Designing a nanobody against an archaeal Alba-like protein

A phenylalanine on a target helix, met by several side chains of the binder's CDR3 loop, is the landmark of this site. The target is a DNA/RNA-binding protein Alba-like domain-containing protein from Archaea, and the binder is a nanobody. All structures and binding effects described here are computed, and none has been measured.

Target sequence: MAEKKGNEKKENTKKKNKTSRPKRRFRINKKIEGKTGTIFIGHEDPFLYFPDMMSYFSRDEIEKVHLKARGKSISNAVNVAEQFKNRFSKEVKVEVKNVDIGTEEVPRKDRKGKIKMSFIDIMMTKLQDSESN

Starting nanobody: QVKLQESGGGLVQPGESLTLSCAVSVRLSDFYELGWYRQAPGKQREMVASIDSGGNIDYLDSVKGRFTVSRDNTKNTVKLQMNSLKPEDTAIYYCNAWDLDPDNIRPYWGQGTQVTVSS

Numbering runs sequentially along each chain rather than by an antibody scheme. The landmark is target F47, which forms a hydrophobic patch with L48, F50, P51, M54 and F88. Binder W98, L100, P102 and I105 cover this patch, while binder D30, E33 and D58 form salt bridges with target R21, R24 and R59, respectively. Each mutant is compared with the parent sequence, meaning the best design so far.

1. D52L/P102K is predicted to bind worse. In the parent sequence, binder P102 rests on target F47, and binder D52 only grazes target R24. The mutant has no reliable pose. A charged lysine may be a poor replacement for proline beside an aromatic ring, but either swap could be responsible.

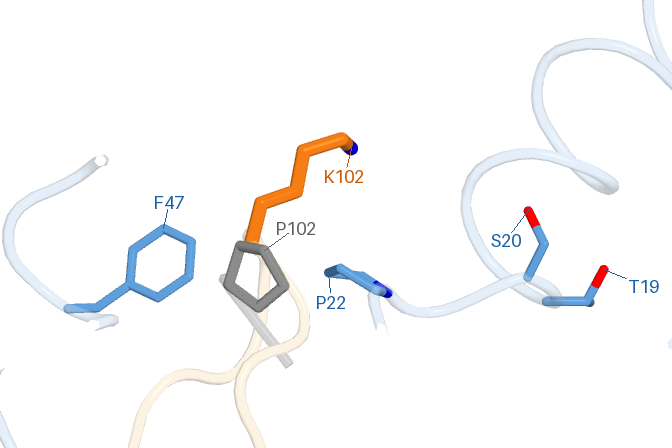
P102K near target P22 and F47, with the old side chain gray, the new one orange and target residues blue. These views use one predicted model apiece and draw its polar contacts as dashes; the text follows the consensus of the predictions, so the two can differ.

2. With Y32F/N56E, predicted affinity is essentially unchanged, and the parent sequence stays. Without its hydroxyl, CDR1 residue 32 loses its hydrogen bond to target R24 and its packing on P22 and R24, but keeps L48 and gains P51. In CDR2, E56 lies against target R27 as the asparagine does, forming no salt bridge. The gains and losses may cancel.

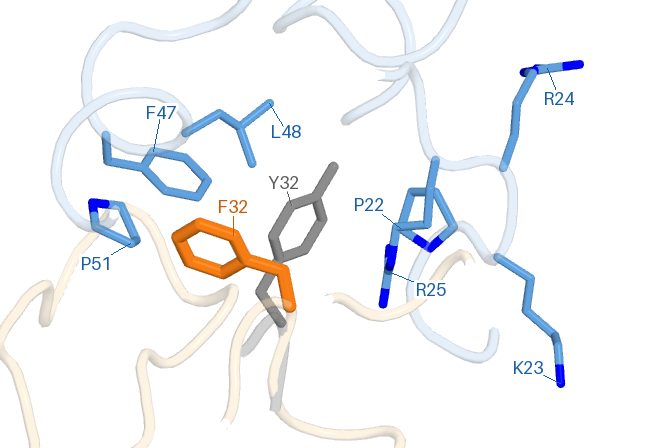
Y32F among target P22, R24, L48 and P51.

3. Predicted affinity falls for N56D/Y59Q/I105F. Before the swaps, binder I105 sits against target F47 and F50, binder N56 against target R27, and binder Y59 just reaches target R59. A rigid phenyl ring may fit the space of isoleucine poorly, although the mutant's placement is too uncertain to show this.

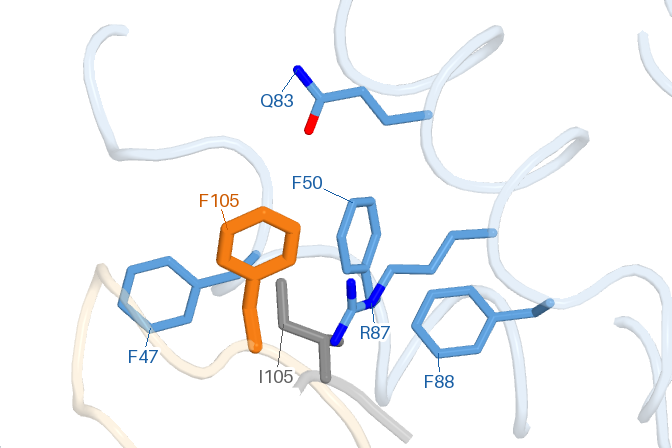
I105F beside target F47, F50, R87 and F88.

4. D30E/W98I/P102W is computed to be unfavorable, with no dependable pose. Binder W98 spans target F50, P51, M54 and F88, a surface that isoleucine is probably too small to cover. The other swaps add bulk where binder P102 meets target F47 and lengthen the acid paired with target R21, so the cause is not isolated.

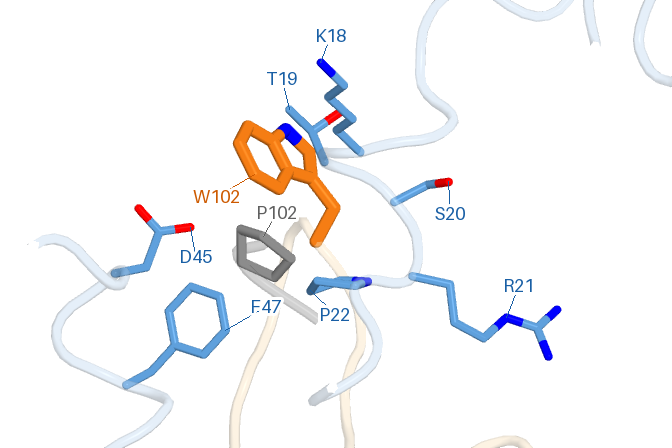
P102W, laid onto the parent's pose, near target R21, D45 and F47.

5. N56Q/D58A/D101E is predicted to bind more weakly. Alanine cannot keep the salt bridge from binder D58 to target R59. The other swaps lengthen binder N56, which lies on target R27, and binder D101, which brushes target S20. Without a trustworthy model of the complex, their shares of the loss remain unknown.

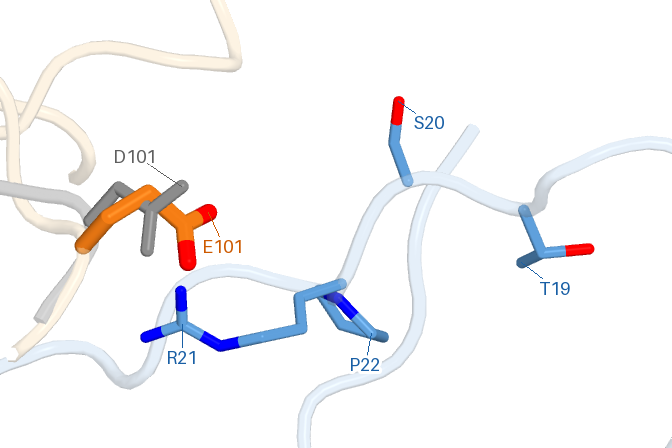
D101E alongside target T19, S20, R21 and P22.

6. For D52Q/D58H/L100Y, predicted affinity falls, and no clear binding mode emerges. The binder gives up its acid near target R24 and its acid paired with target R59. Binder L100, which lies on target F47 and L48, becomes a larger, more polar tyrosine. Reduced charge attraction and crowding are both plausible causes.

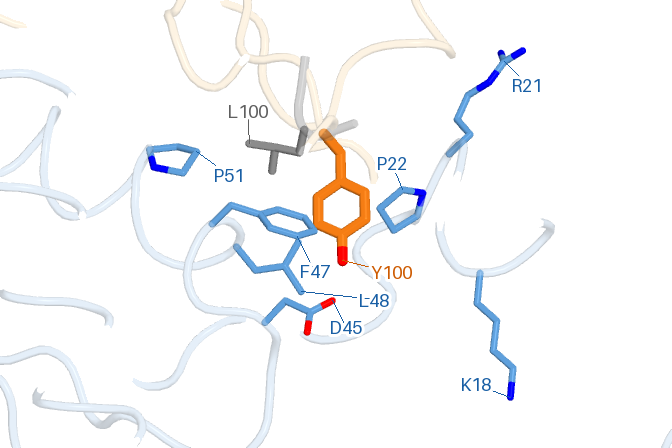
L100Y, superimposed on the parent's pose, with target F47, L48 and P51.

7. D58S/Y59F/L100S is predicted to bind about as well as the parent sequence and is not kept. Binder residues 58 and 59 lose contact with target R59, and binder S100 only skims target R21 and F47. Binder Y32 now packs against target F47, perhaps compensating for the leucine. Neither the D58 salt bridge nor L100 appears indispensable here.

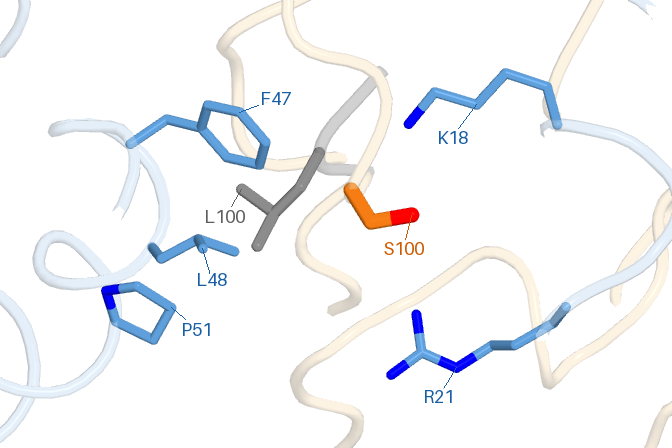
L100S near target R21, F47 and L48.

8. The swaps D30S/S53V/W98Y are computed to be unfavorable. Serine removes the charge paired with target R21, valine replaces a serine at the fringe of target R24, and tyrosine offers the hydrophobic patch a smaller ring. The pose is uncertain, but the result agrees with mutant 4 in suggesting that binder position 98 prefers tryptophan. Both mutants also alter position 30, however.

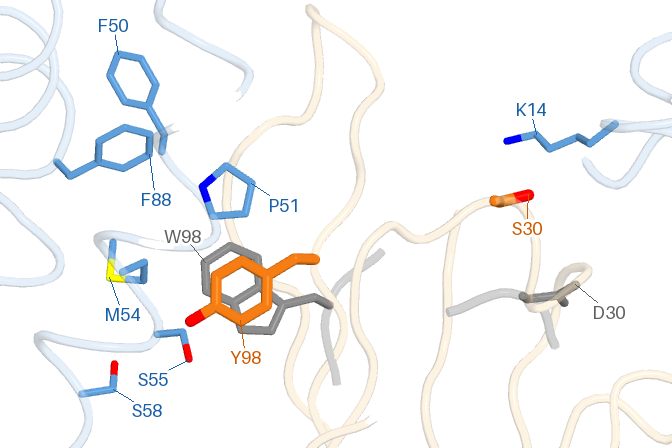
W98Y and D30S, with target F50, P51, M54 and F88.

9. D58K/L100W is predicted to bind worse and cannot be placed reliably. Lysine puts a positive charge where binder D58 pairs with target R59, and tryptophan adds bulk against target F47 and L48. Since serines at both positions are tolerated in mutant 7, repulsion or crowding seems a likelier explanation than lost contacts.

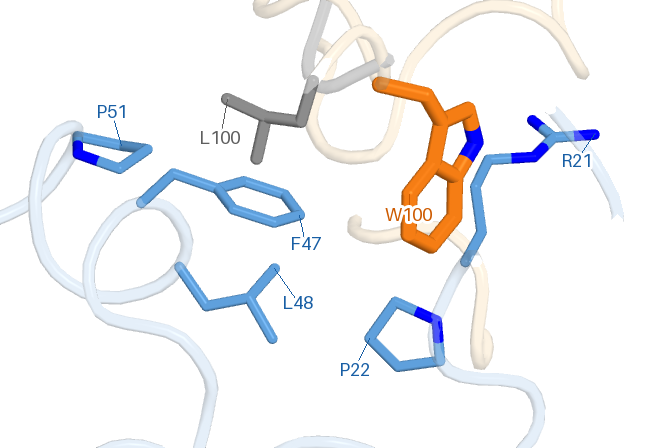
L100W beside target F47, L48 and P51.

10. With N56D/P107Q, predicted affinity rises sharply, and this becomes the parent sequence. Binder D56 turns simple packing on target R27 into a salt bridge. Binder Q107 trades proline's packing on target F88 and E91 for a hydrogen bond to E91. In the framework, Q44 gains a hydrogen bond to the backbone of target F57, and binder M47 settles against target S58 and R59. Both swaps give a charged target residue a complementary partner, which may explain the gain, though neither is tested alone.

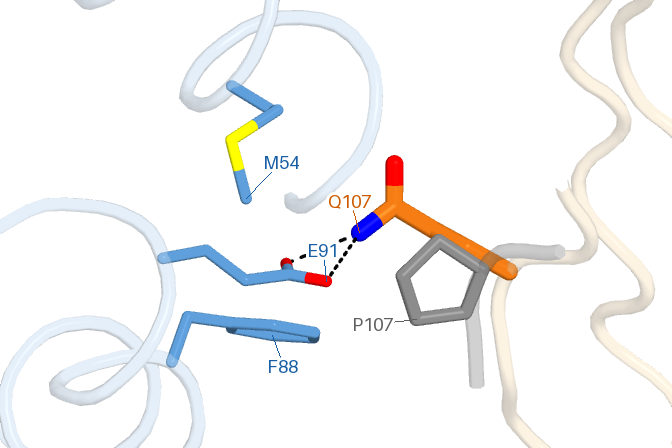
P107Q with target M54, F88 and E91.

11. E33R is predicted to bind more weakly. Binder E33 lies near the like charge of target D52, whereas arginine forms a salt bridge there and touches target P51. However, it also approaches positively charged target K30, and binder Q44 and M47 lose their contacts with target F57 and S58. Relieving one repulsion apparently creates another and disturbs the framework's fit.

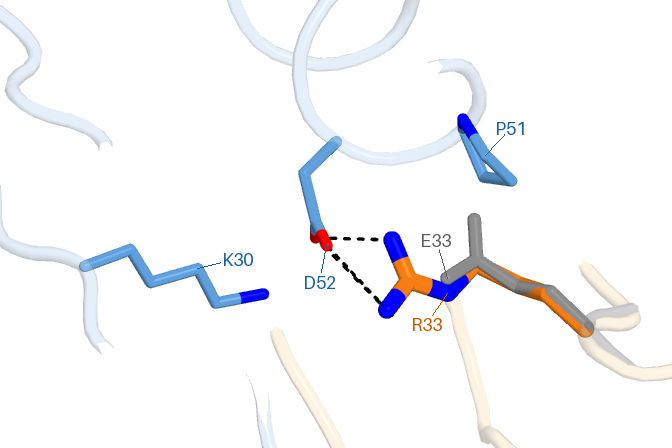
E33R among target K30, P51 and D52.

12. Predicted affinity falls steeply for D56G/D58S/Y59H, and no credible pose remains. The swaps remove the CDR2 acids paired with target R27 and R59 and alter a tyrosine in marginal contact with R59. Because D58S is tolerated in mutant 7, the loss of binder D56, or of both acids together, is the likelier cause.

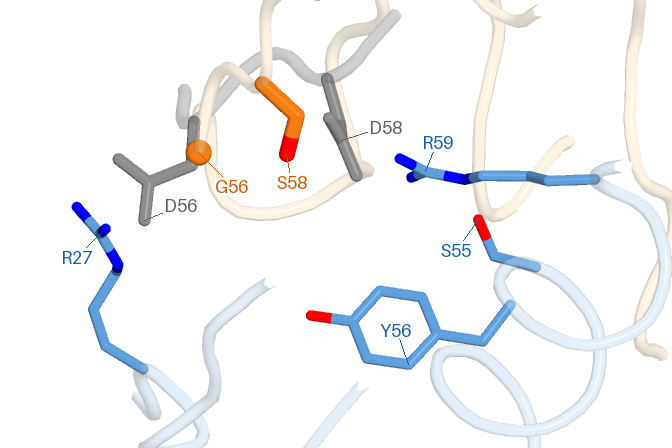
D58S and D56G near target R27, S55, Y56 and R59.

13. Y32K/D103S/I105T is computed to be strongly unfavorable. In the current parent sequence, binder Y32 lies on target L48, and binder D103 pairs with target K18. Binder I105 contacts target F47 and R87, with a backbone hydrogen bond to the latter. The mutant's pose is unresolved, but it probably suffers from more polar side chains at the hydrophobic patch and from the missing salt bridge.

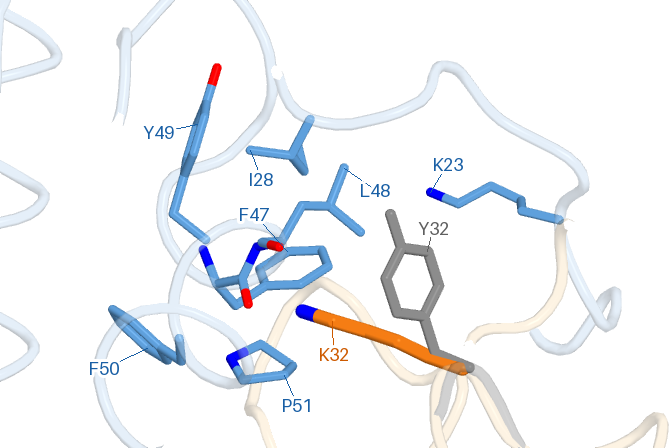
Y32K, laid onto the parent's pose, near target F47, L48 and P51.

14. E33W/D99N/D101N is predicted to bind more tightly and is carried forward. Binder W33 lies against target P51 and S55 and donates a hydrogen bond to target D52, replacing an encounter between like charges. Binder residue 99 has no stable contact before or after, and residue 101 makes only glancing ones. The pose shifts: the binder's own D52 pairs with target K30 while nearing target D52, and binder S53 meets target F26. Binder Q44, M47 and I105 give up some contacts. Tryptophan seems the main contributor, although the swaps arrive together.

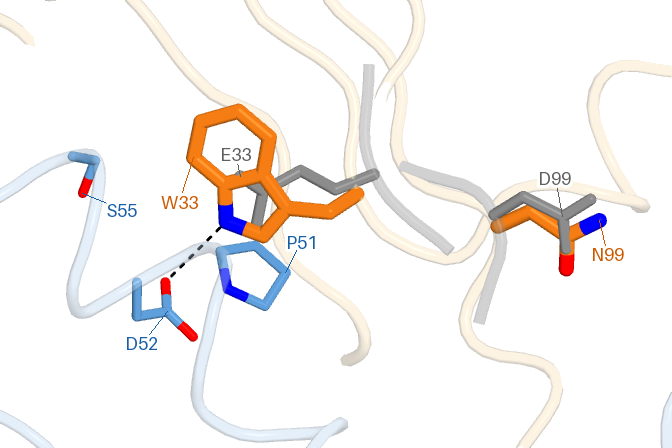
E33W and D99N, with target P51, D52 and S55.

15. W33K is predicted to bind far worse, leaving no well-defined complex. This single swap removes the ring that covers target P51 and S55 and hydrogen-bonds to target D52. Lysine could in principle pair with that aspartate but, like arginine in mutant 11, may be repelled by target K30. A large neutral side chain seems to suit this spot of mixed charge.

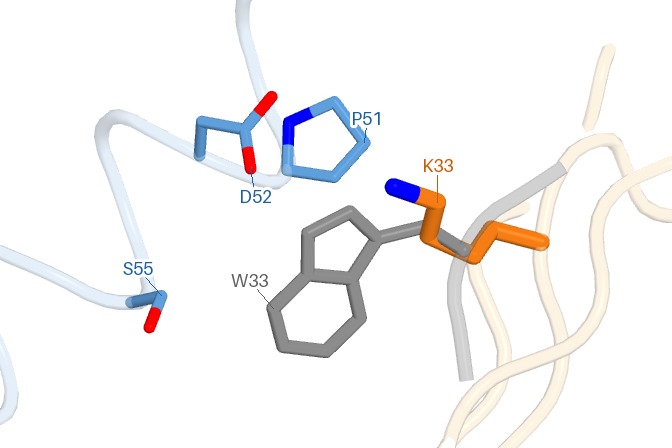
W33K beside target P51, D52 and S55.

16. D30P is computed to be favorable and joins the parent sequence. By this stage binder D30 has no lasting target contact, whereas proline rests against target R25. The pose shifts, bringing binder F31 onto target R24 and taking binder S53 off target F26. The gain may come from the new packing, from a stiffer CDR1 backbone, or from both.

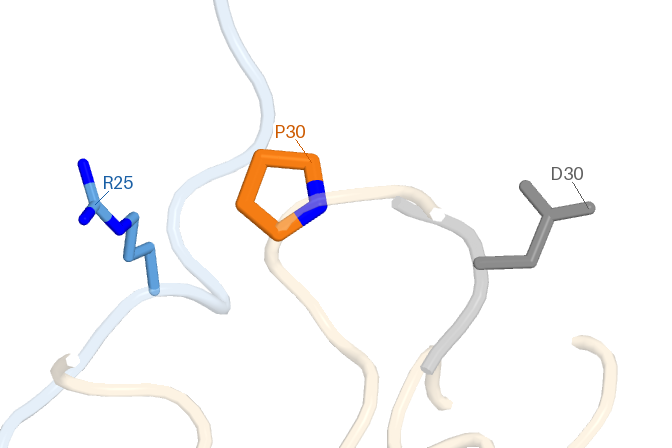
D30P next to target R25, with the old binder laid onto the new pose.

17. For W33G/N99D/Q107P, predicted affinity falls. Glycine loses the tryptophan's contacts with target P51, D52 and S55, and proline exchanges the hydrogen bond to target E91 for packing on F88 and E91. In the shifted pose, binder W98 leaves target F47, and binder E46 nears the like charge of target D60. The gains, including a salt bridge from binder D99 to target R21, apparently do not compensate.

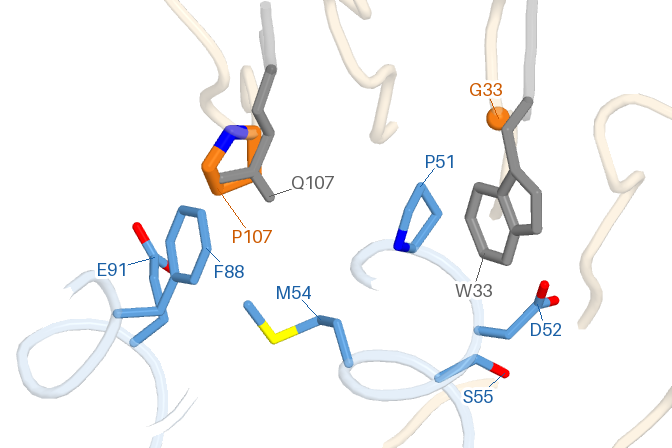
Q107P and W33G, with target P51, D52, S55, F88 and E91.

18. W33M/G54E/L100H is predicted to bind more weakly. Binder M33 keeps target P51 but loses S55 and the hydrogen bond to D52. Binder H100 retains target L48 but not F47 or P51. Binder E54 gains a salt bridge to target R24, and binder Y32 gains contacts on the patch, while binder F31 and D52 part from target R24 and K30, respectively. Poorer coverage by residues 33 and 100 may outweigh the additions.

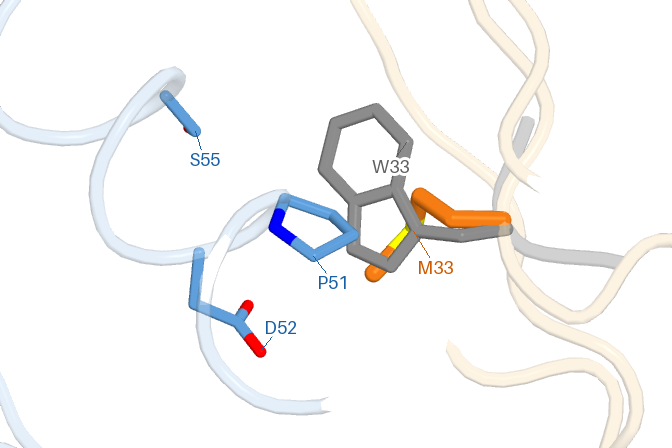
W33M near target P51, D52 and S55.

The best design overall is mutant 16. It carries D30P/E33W/N56D/D99N/D101N/P107Q, has a confidently modelled interface, and is predicted to bind far better than the starting nanobody.

Final sequence: QVKLQESGGGLVQPGESLTLSCAVSVRLSPFYWLGWYRQAPGKQREMVASIDSGGDIDYLDSVKGRFTVSRDNTKNTVKLQMNSLKPEDTAIYYCNAWNLNPDNIRQYWGQGTQVTVSS

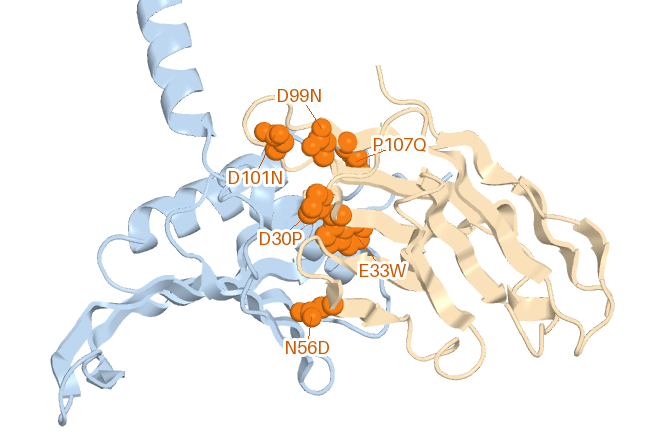
The whole final complex, with the target pale blue, the binder pale orange and side chains that differ from the start as orange spheres.

The predictions favor a binder that covers the target's hydrophobic patch with well-fitted nonpolar side chains. Binder W98 spans target F47, F50, P51, M54 and F88, supported by binder L100 and I105. At binder position 33, the preferred residue among those tried is tryptophan, which combines packing on target P51 and S55 with a hydrogen bond to target D52. Proline is favored at binder position 30, against target R25. These last two preferences rest on single swaps and are the most firmly supported.

Around the patch, the predictions favor complementary polar partners: binder aspartates at 52, 56 and 58 facing target K30, R27 and R59, and a glutamine at binder 107 for target E91. They argue against a positive charge at binder 33, even one that makes a salt bridge. More tentatively, because the swaps come in groups, they argue against shrinking binder W98, placing bulky aromatics at 100, 102 or 105, making 105 polar, or stripping CDR2 of its acids.